# Reading an Antibody Interface on the Photosystem II Protein PsbQ

The surface covered here is built mostly from helices, with a few loop segments along its edge. It mixes greasy patches, aromatic rings and charged side chains, so a binder must satisfy several kinds of chemistry at once. The target is the photosystem II protein PsbQ from Cyanophyceae, and the binder is an antibody Fv, a heavy-chain and a light-chain variable domain. Structures and outcomes alike are computed; nothing here has been tested at the bench.

Target sequence: MLRVPGVVADLTTSLTVEEKVAFRRQSIRVMKEQFELATVAAKAQDYAIARDNFFVPGRRIWFMFGGTIKRQSPTLYEPLQSRLNRINTSLGQSRPQQNALMSDLQEVNRLMQQAVTTSDANL

Starting antibody: VH: QVQLQQSGTELVMPGASVKMSCKASGYTFTSYFMHWVKQRPGQGLEWIGSIYPGRDFISHNEKFKGKATLTVDESSSTAYMQLSSLTSEDSAVYFCSRLPDSRSQKAYWGQGTSVTVSS VL: DIVLTQSPAILSVSPGERVSFSCRASQNIFKILHWYQQRTNESPRLIIKYASKSVSGIPSRFSGSGSGTDFTLSINSVESEDIADYYCQQWNYFALTFGGGTKLELK

In silico complex, binder last:
Amino acid sequence: MLRVPGVVADLTTSLTVEEKVAFRRQSIRVMKEQFELATVAAKAQDYAIARDNFFVPGRRIWFMFGGTIKRQSPTLYEPLQSRLNRINTSLGQSRPQQNALMSDLQEVNRLMQQAVTTSDANL
Amino acid sequence: QVQLQQSGTELVMPGASVKMSCKASGYTFTSYFMHWVKQRPGQGLEWIGSIYPGRDFISHNEKFKGKATLTVDESSSTAYMQLSSLTSEDSAVYFCSRLPDSRSQKAYWGQGTSVTVSS
Amino acid sequence: DIVLTQSPAILSVSPGERVSFSCRASQNIFKILHWYQQRTNESPRLIIKYASKSVSGIPSRFSGSGSGTDFTLSINSVESEDIADYYCQQWNYFALTFGGGTKLELK
């Protein structure tokens, strides 16, 4: 069953079709930008800054709008969800494993670029 | 019916800490963000931070990082805010609230907890 | 962070007048903007949600409009019970922010 996630349901009653499309597209782009900022911070081992960008708004936006990616690009969703869960665990620790964290973040960034491209193509 | 019941008035000395509570009832506590809002006498509303009890999402206004600590007790459906290193600038009414977001179109506010930091 | 700028800081009106409150966002927030009324010594209450949607229990003289960055709350015939502070609020992606408020007073 493919439904719009409950998170997005409130917005359907408040926005026009055009506004919903624009908001979802913007949300995916913002999410990508936040994961990129988290990656830059993590590369410098500034884990407090990495956590700030990764968890809120990054993971908050994923909680709200990851379902759009699942519906539009299911083959992107599964690896994204898996890597995001691994990063969540790693950044929850006081001393993340740097090489593993960076590998996961770099892969998320690659997959998110594809998600932005797909979102733009679907209007 | 949804209610947010806050703890009572606090009169405290500078440099101390205070921990206030917000007991939620009438809804599933772990399904919605709880927000904390500061209001000094005669001043506007200032967001302190938010916590999502079900997934440990915590966000702070940058101004309040290190000042305010947000926690929850899921078993009692109670949110807490601790303010540390109190100064006269912390004298205010503090509200807990649920506000409209992607999961809800309703707002609920606690009655406020007044904190007075004596000089 | 998204800054919400409310203007004017104080509105002085006579009962029965139409009044408008302005809230400008520093970035596009679509219609994800809410208005609150706060009377002296009370908690705020939601009066308009999602820029223009009515809220149960709020008098029909209150209305909202706008999208993007410019938003307006209107009271089409002010009553004495409307004397209060009014705030706009947003929480799109980042910090939750309130506008600085507009005080509505008589005269």
């Amino acid at each position: 069953m493919l439904r719009v996630p409950g998170v997005v349901a409130d917005l359907t009653t408040s926005l026009t079709v055009e506004e919903k499309v624009a908001f979802r597209r913007q949300s995916i782009r913002v999410m990508k930008e936040q994961f990129e900022l988290a990656t830059v911070a993590a590369k410098a081992q500034d884990y407090a800054i990495a956590r700030d960008n990764f968890f809120v708004p990054g993971r908050r936006i994923w909680f709200m709008f990851g379902g759009t990616i699942k519906r539009q690009s299911p083959t992107l969703y599964e690896p994204l969800q898996s890597r995001l869960n691994r990063i969540n665990t790693s950044l929850g620790q006081s001393r993340p494993q740097q090489n593993a964290l960076m590998s996961d973040l770099q892969e998320v960034n690659r997959l998110m670029q594809q998600a932005v491209t797909t979102s733009d193509a679907n209007l | 019916q949804v209610q947010l019941q806050q703890s009572g008035t606090e009169l405290v000395m500078p440099g101390a800490s205070v921990k206030m509570s917000c007991k939620a009832s009438g809804y599933t506590f772990t399904s919605y963000f709880m927000h904390w809002v500061k209001q000094r006498p005669g001043q506007g509303l200032e967001w302190i931070g938010s916590i999502y009890p079900g997934r440990d999402f915590i966000s702070h206004n940058e101004k309040f990082k290190g000042k305010a600590t947000l926690t929850v007790d899921e078993s009692s459906s109670t949110a807490y805010m601790q303010l540390s290193s109190l100064t006269s600038e912390d004298s205010a009414v503090y509200f807990c609230s649920r506000l409209p977001d992607s999961r809800s179109q309703k707002a609920y506010w606690g009655q406020g907890t007044s904190v007075t930091v004596s000089s | 962070d998204i800054v919400l700028t409310q203007s004017p800081a104080i509105l002085s009106v006579s009962p029965g007048e139409r009044v408008s409150f302005s809230c400008r966002a520093s970035q596009n927030i679509f219609k994800i903007l809410h208005w609150y009324q706060q009377r002296t010594n009370e908690s705020p209450r939601l009066i308009i949600k999602y820029a223009s949607k009515s809220v149960s229990g709020i008098p029909s003289r209150f209305s909202g409009s706008g999208s993007g960055t410019d938003f307006t709350l209107s009271i089409n015939s002010v009553e004495s019970e409307d004397i209060a502070d009014y705030y706009c609020q947003q929480w799109n992606y980042f910090a939750l922010t309130f506008g600085g408020g507009t005080k509505l007073e008589l005269k």

Residues are numbered sequentially along each chain, not by an antibody scheme. In the starting model, the heavy chain lies over target V7, V56, R59 and F63, with heavy-chain K65 forming a salt bridge to target D52. The light chain covers target L11, A22, F23, Q26, S27 and V30, and light-chain K31 pairs with target E19. Each candidate below carries one or two substitutions and is compared with the baseline, the best design so far.

## Heavy-chain F57H + light-chain N92V

The interaction between the target and the heavy-chain F57H + light-chain N92V variant is predicted to benefit, and this candidate becomes the baseline. Heavy-chain F57, in CDR-H2, lies against target R59 and F63; H57 moves to target F55 and V56. In CDR-L3, N92 makes only glancing contact, whereas V92 gains a backbone hydrogen bond to target R60. The salt bridge from heavy-chain K65 disappears, so the gain is not a simple sum of contacts, and the two substitutions cannot be separated.

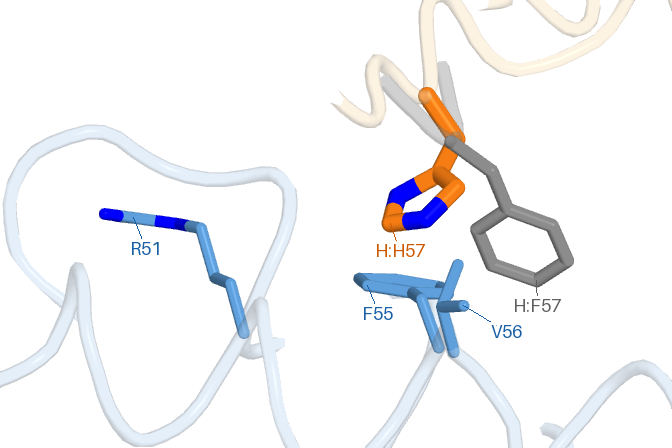
Heavy-chain F57H near target R51, F55 and V56, with the old binder laid onto the new pose; the old side chain is gray, the new one orange and the target's residues blue. In every panel, a dashed line is a polar contact in that particular model; the discussion ignores those that don't recur across predictions.

## Light-chain F30R + light-chain F94Y

After light-chain F30R + F94Y, the binder is predicted to show a large loss in affinity relative to the baseline, which stands. F30, in CDR-L1, rests on target A22, F23 and Q26; F94, in CDR-L3, covers target Q34 and P57. The model cannot place either replacement reliably. A likely contributor is the charge that arginine brings to a site where a greasy ring sat, though the pair leaves each share unresolved.

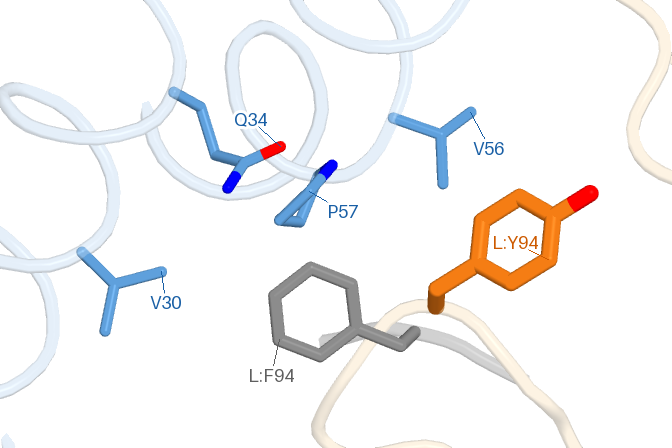
Light-chain F94Y near target V30, Q34, V56 and P57, with the variant laid onto the earlier design's pose.

## Light-chain I32V + light-chain Y93L

Light-chain I32V + Y93L is predicted to render the binder far less potent at binding the target, and the baseline is kept. I32, in CDR-L1, touches target L11 and F23. Y93, in CDR-L3, lies among target F23, V30, P57 and I61, and its side chain hydrogen-bonds to target Q26 and S27. Leucine can fill greasy space but cannot make those side-chain hydrogen bonds, which may explain part of the loss. No dependable pose emerges, and the milder I32V change is not tested alone.

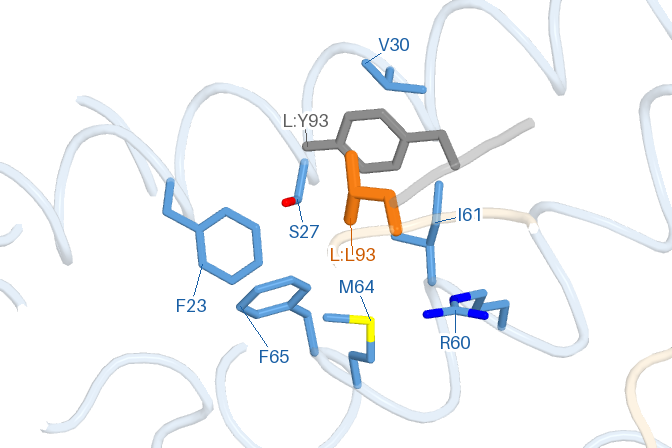
Light-chain Y93L near target F23, S27, V30, R60, I61, M64 and F65.

## Heavy-chain R55Y + heavy-chain Q105A

The heavy-chain R55Y + Q105A variant is predicted to bind the target far better, and it becomes the baseline. In CDR-H2, R55 sits close to target R59, a pairing of like charges. Y55 instead contacts target F55, R59 and N88. In CDR-H3, Q105 gives up a hydrogen bond to the backbone of target D10, while A105 still touches that residue. Relief of the like-charge clash is a plausible reason, but the two changes arrive together.

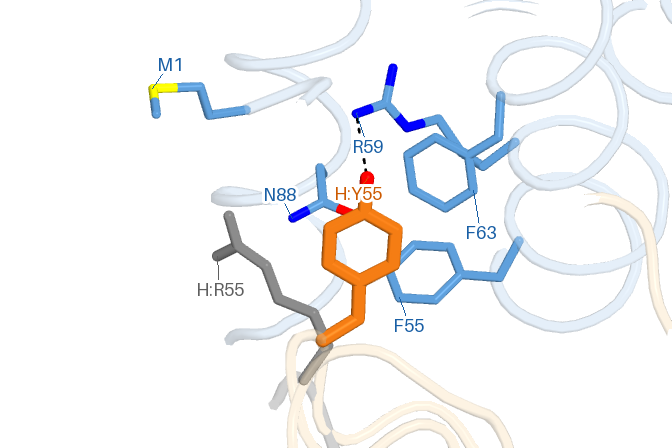
Heavy-chain R55Y near target M1, F55, R59, F63 and N88.

## Light-chain I32R + light-chain Y50F

The interaction between the target and the light-chain I32R + Y50F variant is predicted to suffer, so the baseline is unchanged. I32 touches target L11 and F23; R32 keeps only F23. In CDR-L2, Y50 reaches target V8, D10 and L11, but F50 retains only L11. The salt bridge between light-chain K49 and target D10 also goes. A charged side chain probably suits the greasy L11–F23 patch poorly, though Y50F may contribute.

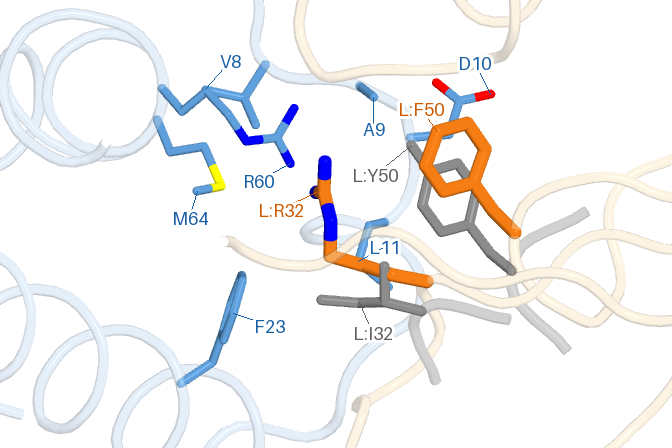
Light-chain I32R and Y50F near target V8, A9, D10, L11, F23, R60 and M64.

## Light-chain W91F

After light-chain W91F, the binder is predicted to show a large loss in affinity relative to the baseline, which is retained. This CDR-L3 residue meets target R60 both before and after, through its side chain and a backbone hydrogen bond. Phenylalanine is smaller than tryptophan, so reduced aromatic surface may matter. Contacts from heavy-chain Y55 to target N88 and from light-chain F94 to target V30 are also lost, but the list does not fully explain so large a drop.

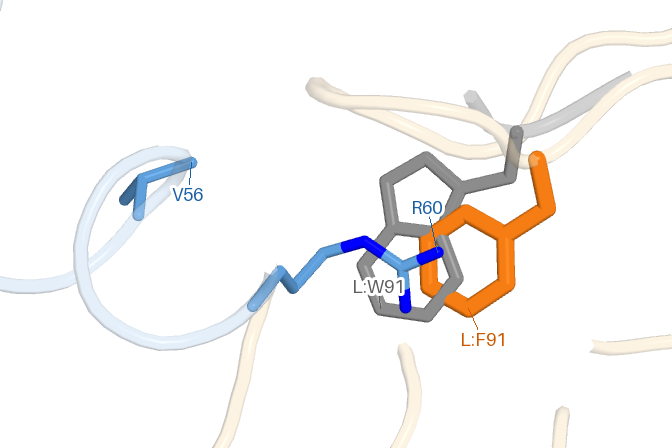
Light-chain W91F near target V56 and R60.

## Heavy-chain S104F + light-chain Y93M

Heavy-chain S104F + light-chain Y93M is predicted to render the binder far less potent at binding the target, leaving the baseline in place. Heavy-chain S104, in CDR-H3, only grazes target V8. Light-chain Y93 is much more engaged, with side-chain hydrogen bonds to target Q26 and S27 amid greasy neighbors. Methionine cannot replace those bonds, a probable contributor, but the bulky F104 may also do harm. Neither new side chain settles into a reliable position.

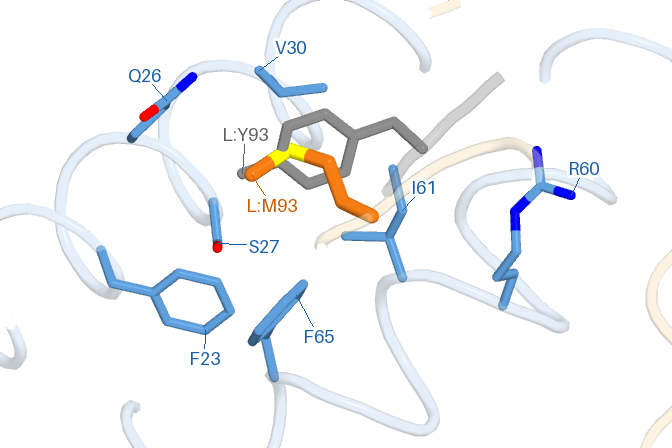
Light-chain Y93M near target F23, Q26, S27, V30, R60, I61 and F65.

## Heavy-chain H57Y + light-chain W91Y

The heavy-chain H57Y + light-chain W91Y variant is predicted to bind the target far worse, and the baseline holds. Heavy-chain H57 touches target F55 and V56; Y57 keeps both and adds R59 and R60. Light-chain Y91 keeps the contacts of W91 with target R60 and adds a side-chain hydrogen bond. Contacts to target N88, T13 and V30 vanish elsewhere. The richer local contacts do not account for the outcome, nor can it be assigned to one substitution.

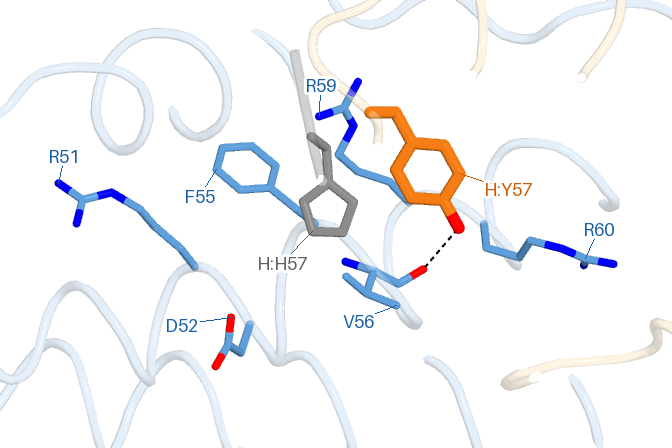
Heavy-chain H57Y near target R51, D52, F55, V56, R59 and R60.

## Light-chain V92D

The interaction between the target and the light-chain V92D variant is predicted to suffer badly, so V92 remains in the baseline. V92 forms a backbone hydrogen bond to target R60. Aspartate has the same backbone, and its negative charge might seem welcome beside an arginine, yet the model finds no trustworthy placement for it. The contacts do not explain why.

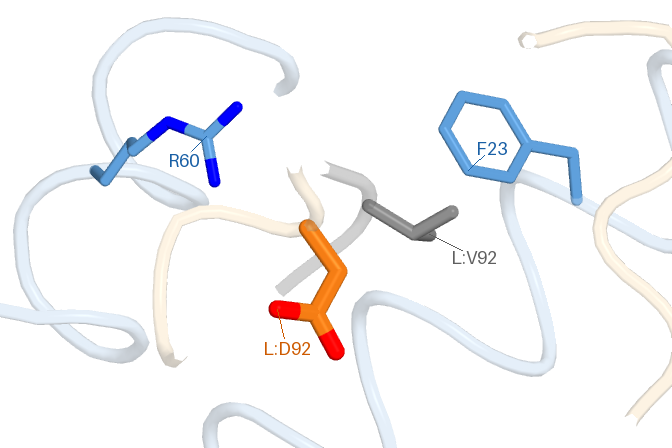
Light-chain V92D near target F23 and R60, with the variant laid onto the earlier design's pose.

## Light-chain Y93F + light-chain F94M

After light-chain Y93F + F94M, the binder is predicted to show a large loss in affinity relative to the baseline, which carries on. Y93F keeps the aromatic ring but removes the hydroxyl, and with it the means to hydrogen-bond to target Q26 and S27. F94M replaces a ring that covers target V30, Q34 and P57 with a flexible chain. Losing the polar group probably hurts, but the share due to F94M is unknown, and the pose is unreliable.

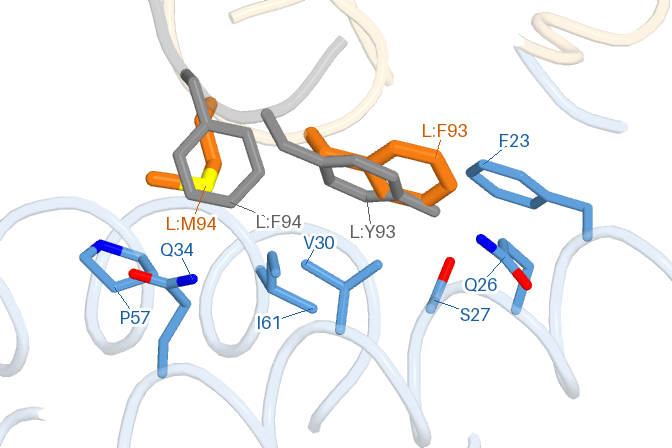
Light-chain Y93F and F94M near target F23, Q26, S27, V30, Q34, P57 and I61.

## Heavy-chain S31D + heavy-chain G54S

Heavy-chain S31D + G54S is predicted to render the binder more potent at binding the target, and both substitutions enter the baseline. S31 lies in CDR-H1 and G54 in CDR-H2. Neither position has a steady target contact before or after the change, so the contacts offer no explanation, and the benefit cannot be divided between them.

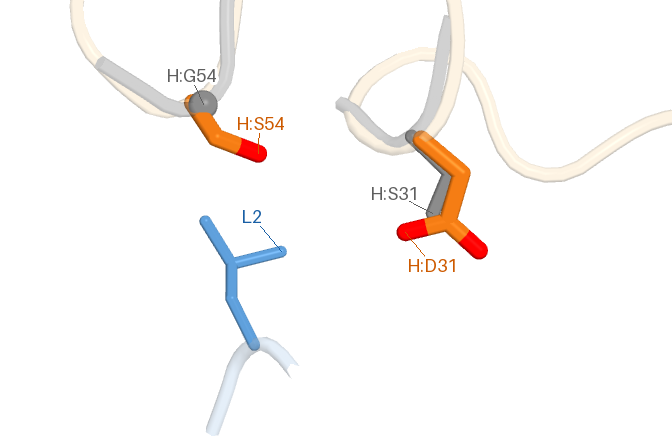
Heavy-chain S31D and G54S near target L2.

## Heavy-chain A105N

The heavy-chain A105N variant is predicted to bind the target about as well, and the baseline keeps A105. Alanine in CDR-H3 touches target D10; asparagine does too, and adds a hydrogen bond. That extra polar contact brings no predicted advantage, perhaps because it merely offsets other costs.

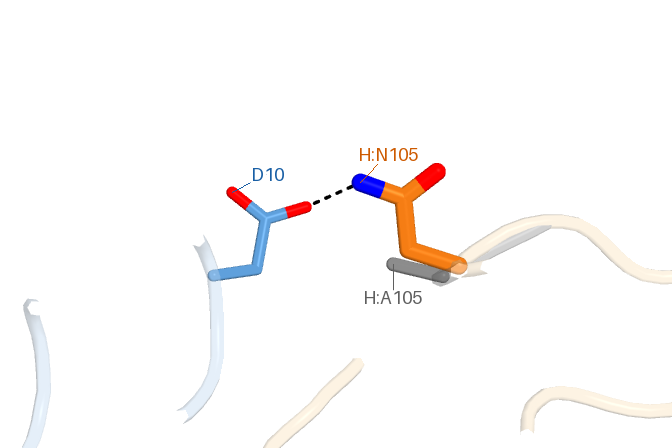
Heavy-chain A105N near target D10.

## Heavy-chain F33D

The interaction between the target and the heavy-chain F33D variant is predicted to benefit, and D33 joins the baseline. F33, in CDR-H1, rests against target V56 and R60. D33 gives up both contacts but forms a salt bridge with target R59, and heavy-chain Y52 now touches R59 as well. Opposite charges offer a natural explanation: here an acid appears to serve better than a greasy ring.

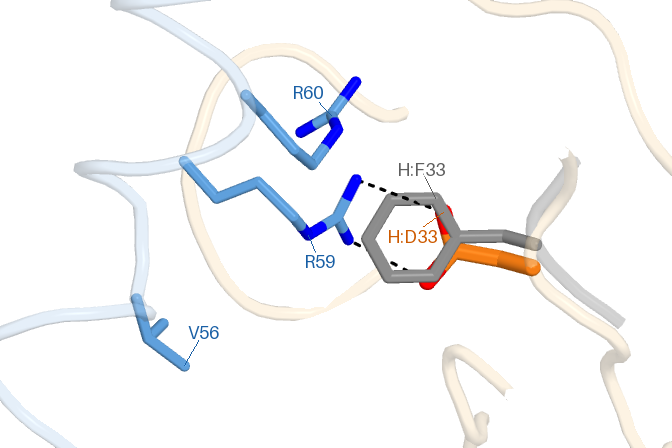
Heavy-chain F33D near target V56, R59 and R60.

## Light-chain F30W + light-chain K53S

After light-chain F30W + K53S, the binder is predicted to show parity in affinity with the baseline, which is not replaced. W30 still covers target A22 and F23, exchanging Q26 for E19. In CDR-L2, K53 hydrogen-bonds to target T13, while S53 makes only faint contact with target D10 and S14. Keeping an aromatic ring at position 30 may preserve much of that contact, though one change could be masking the other.

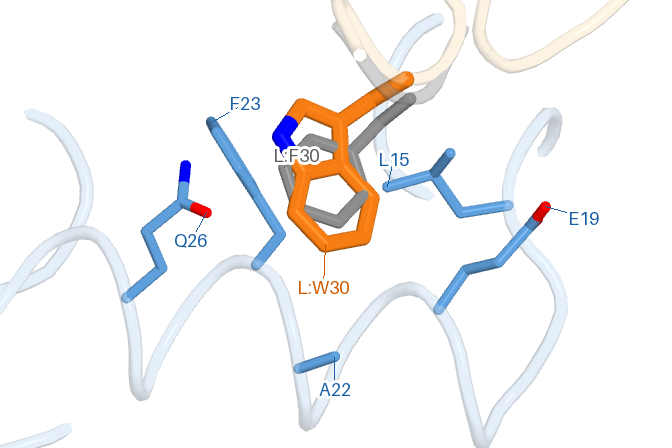
Light-chain F30W near target L15, E19, A22, F23 and Q26.

## Heavy-chain A105V + light-chain W91Y

Heavy-chain A105V + light-chain W91Y is predicted to render the binder less potent at binding the target, so the baseline persists. Heavy-chain V105 keeps target D10 but loses V8, and the nearby backbone hydrogen bond between heavy-chain S102 and target V8 breaks. Light-chain Y91 retains its contacts with target R60. The added bulk of valine may disturb the V8 side, but W91Y could share the blame.

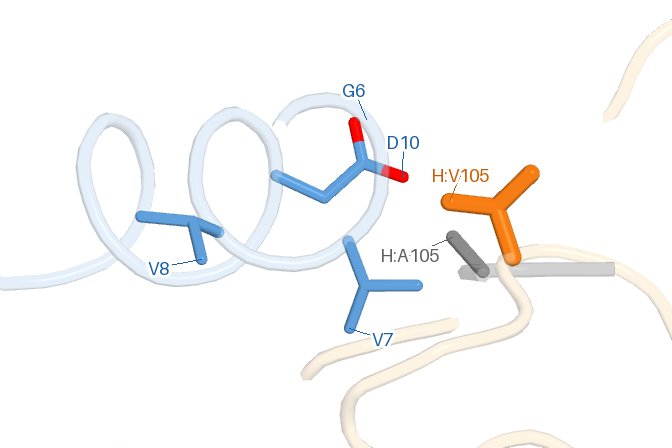
Heavy-chain A105V near target G6, V7, V8 and D10.

## Heavy-chain H57P

The heavy-chain H57P variant is predicted to bind the target about as well, and H57 stays in the baseline. Histidine touches target F55 and V56; proline keeps only F55. The lost contact appears to matter little, which suggests that this position does not depend on histidine's polar ring.

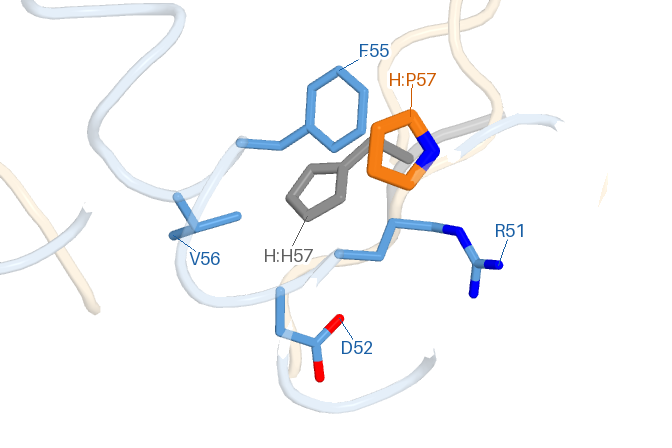
Heavy-chain H57P near target R51, D52, F55 and V56.

## Heavy-chain R103M + light-chain K53I

The interaction between the target and the heavy-chain R103M + light-chain K53I variant is predicted to suffer badly, and the baseline is not displaced. In CDR-H3, R103 touches target P5, while M103 turns to target F63. Light-chain I53 keeps target S14 but cannot make the side-chain hydrogen bond that K53 forms with target T13. Both substitutions remove a positive charge, yet the contacts do not show which one matters more.

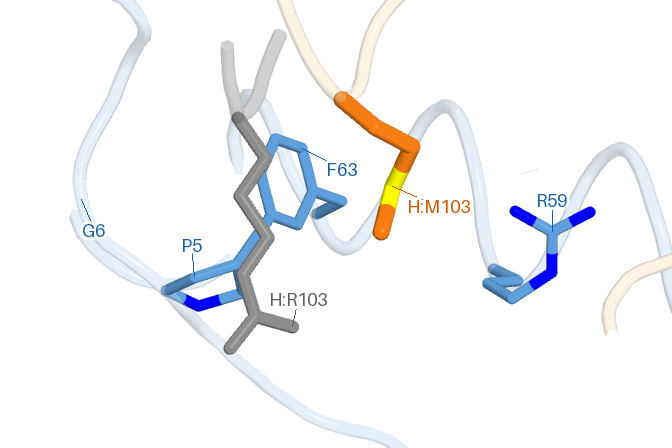
Heavy-chain R103M near target P5, G6, R59 and F63.

## The final design

The overall best is the baseline that entered this last comparison. It carries heavy-chain S31D, F33D, G54S, R55Y, F57H and Q105A, plus light-chain N92V, and is predicted to bind far better than the starting antibody.

Final antibody: VH: QVQLQQSGTELVMPGASVKMSCKASGYTFTDYDMHWVKQRPGQGLEWIGSIYPSYDHISHNEKFKGKATLTVDESSSTAYMQLSSLTSEDSAVYFCSRLPDSRSAKAYWGQGTSVTVSS VL: DIVLTQSPAILSVSPGERVSFSCRASQNIFKILHWYQQRTNESPRLIIKYASKSVSGIPSRFSGSGSGTDFTLSINSVESEDIADYYCQQWVYFALTFGGGTKLELK

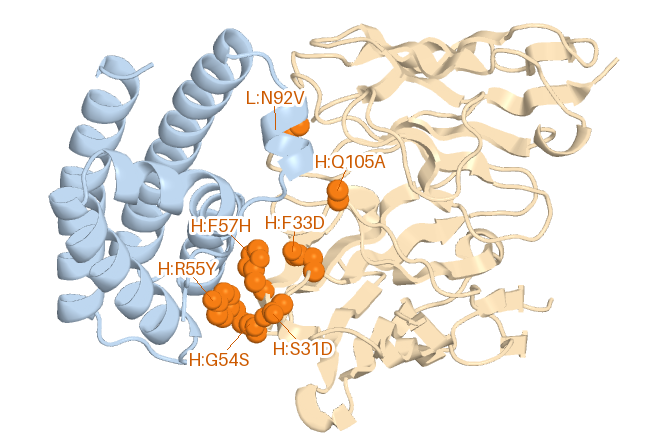
The whole final complex, with the target pale blue, the binder pale orange and the side chains that differ from the start shown as orange spheres.

## What this target wants from a binder

The predictions favor a light chain that anchors the helical surface with aromatic residues. Light-chain Y93 combines a ring with hydrogen bonds to target Q26 and S27; leucine, methionine and phenylalanine all fare far worse there, though always beside a second substitution. Light-chain W91, over target R60, is the clearer case, since phenylalanine alone brings a large predicted loss. Position 30 seems to accept another large aromatic, while arginine appears in a failing pair. At position 32, a greasy side chain suits target L11 and F23, though even valine belongs to a losing pair.

On the heavy chain, the predictions favor chemistry that answers target R59. An acid at position 33 is supported by a candidate with no other change. Tyrosine in place of arginine at position 55 fits the same logic, but its benefit is shared with Q105A. Positions 57 and 105 look more forgiving: proline matches histidine at the first, and asparagine matches alanine at the second.

What to avoid, then, is positive charge facing target R59, trimmed aromatics in CDR-L3, and aspartate at light-chain position 92. Contact lists also deserve caution: some candidates gain contacts and still fare worse, while heavy-chain S31D + G54S improves the prediction without steady contact at either site.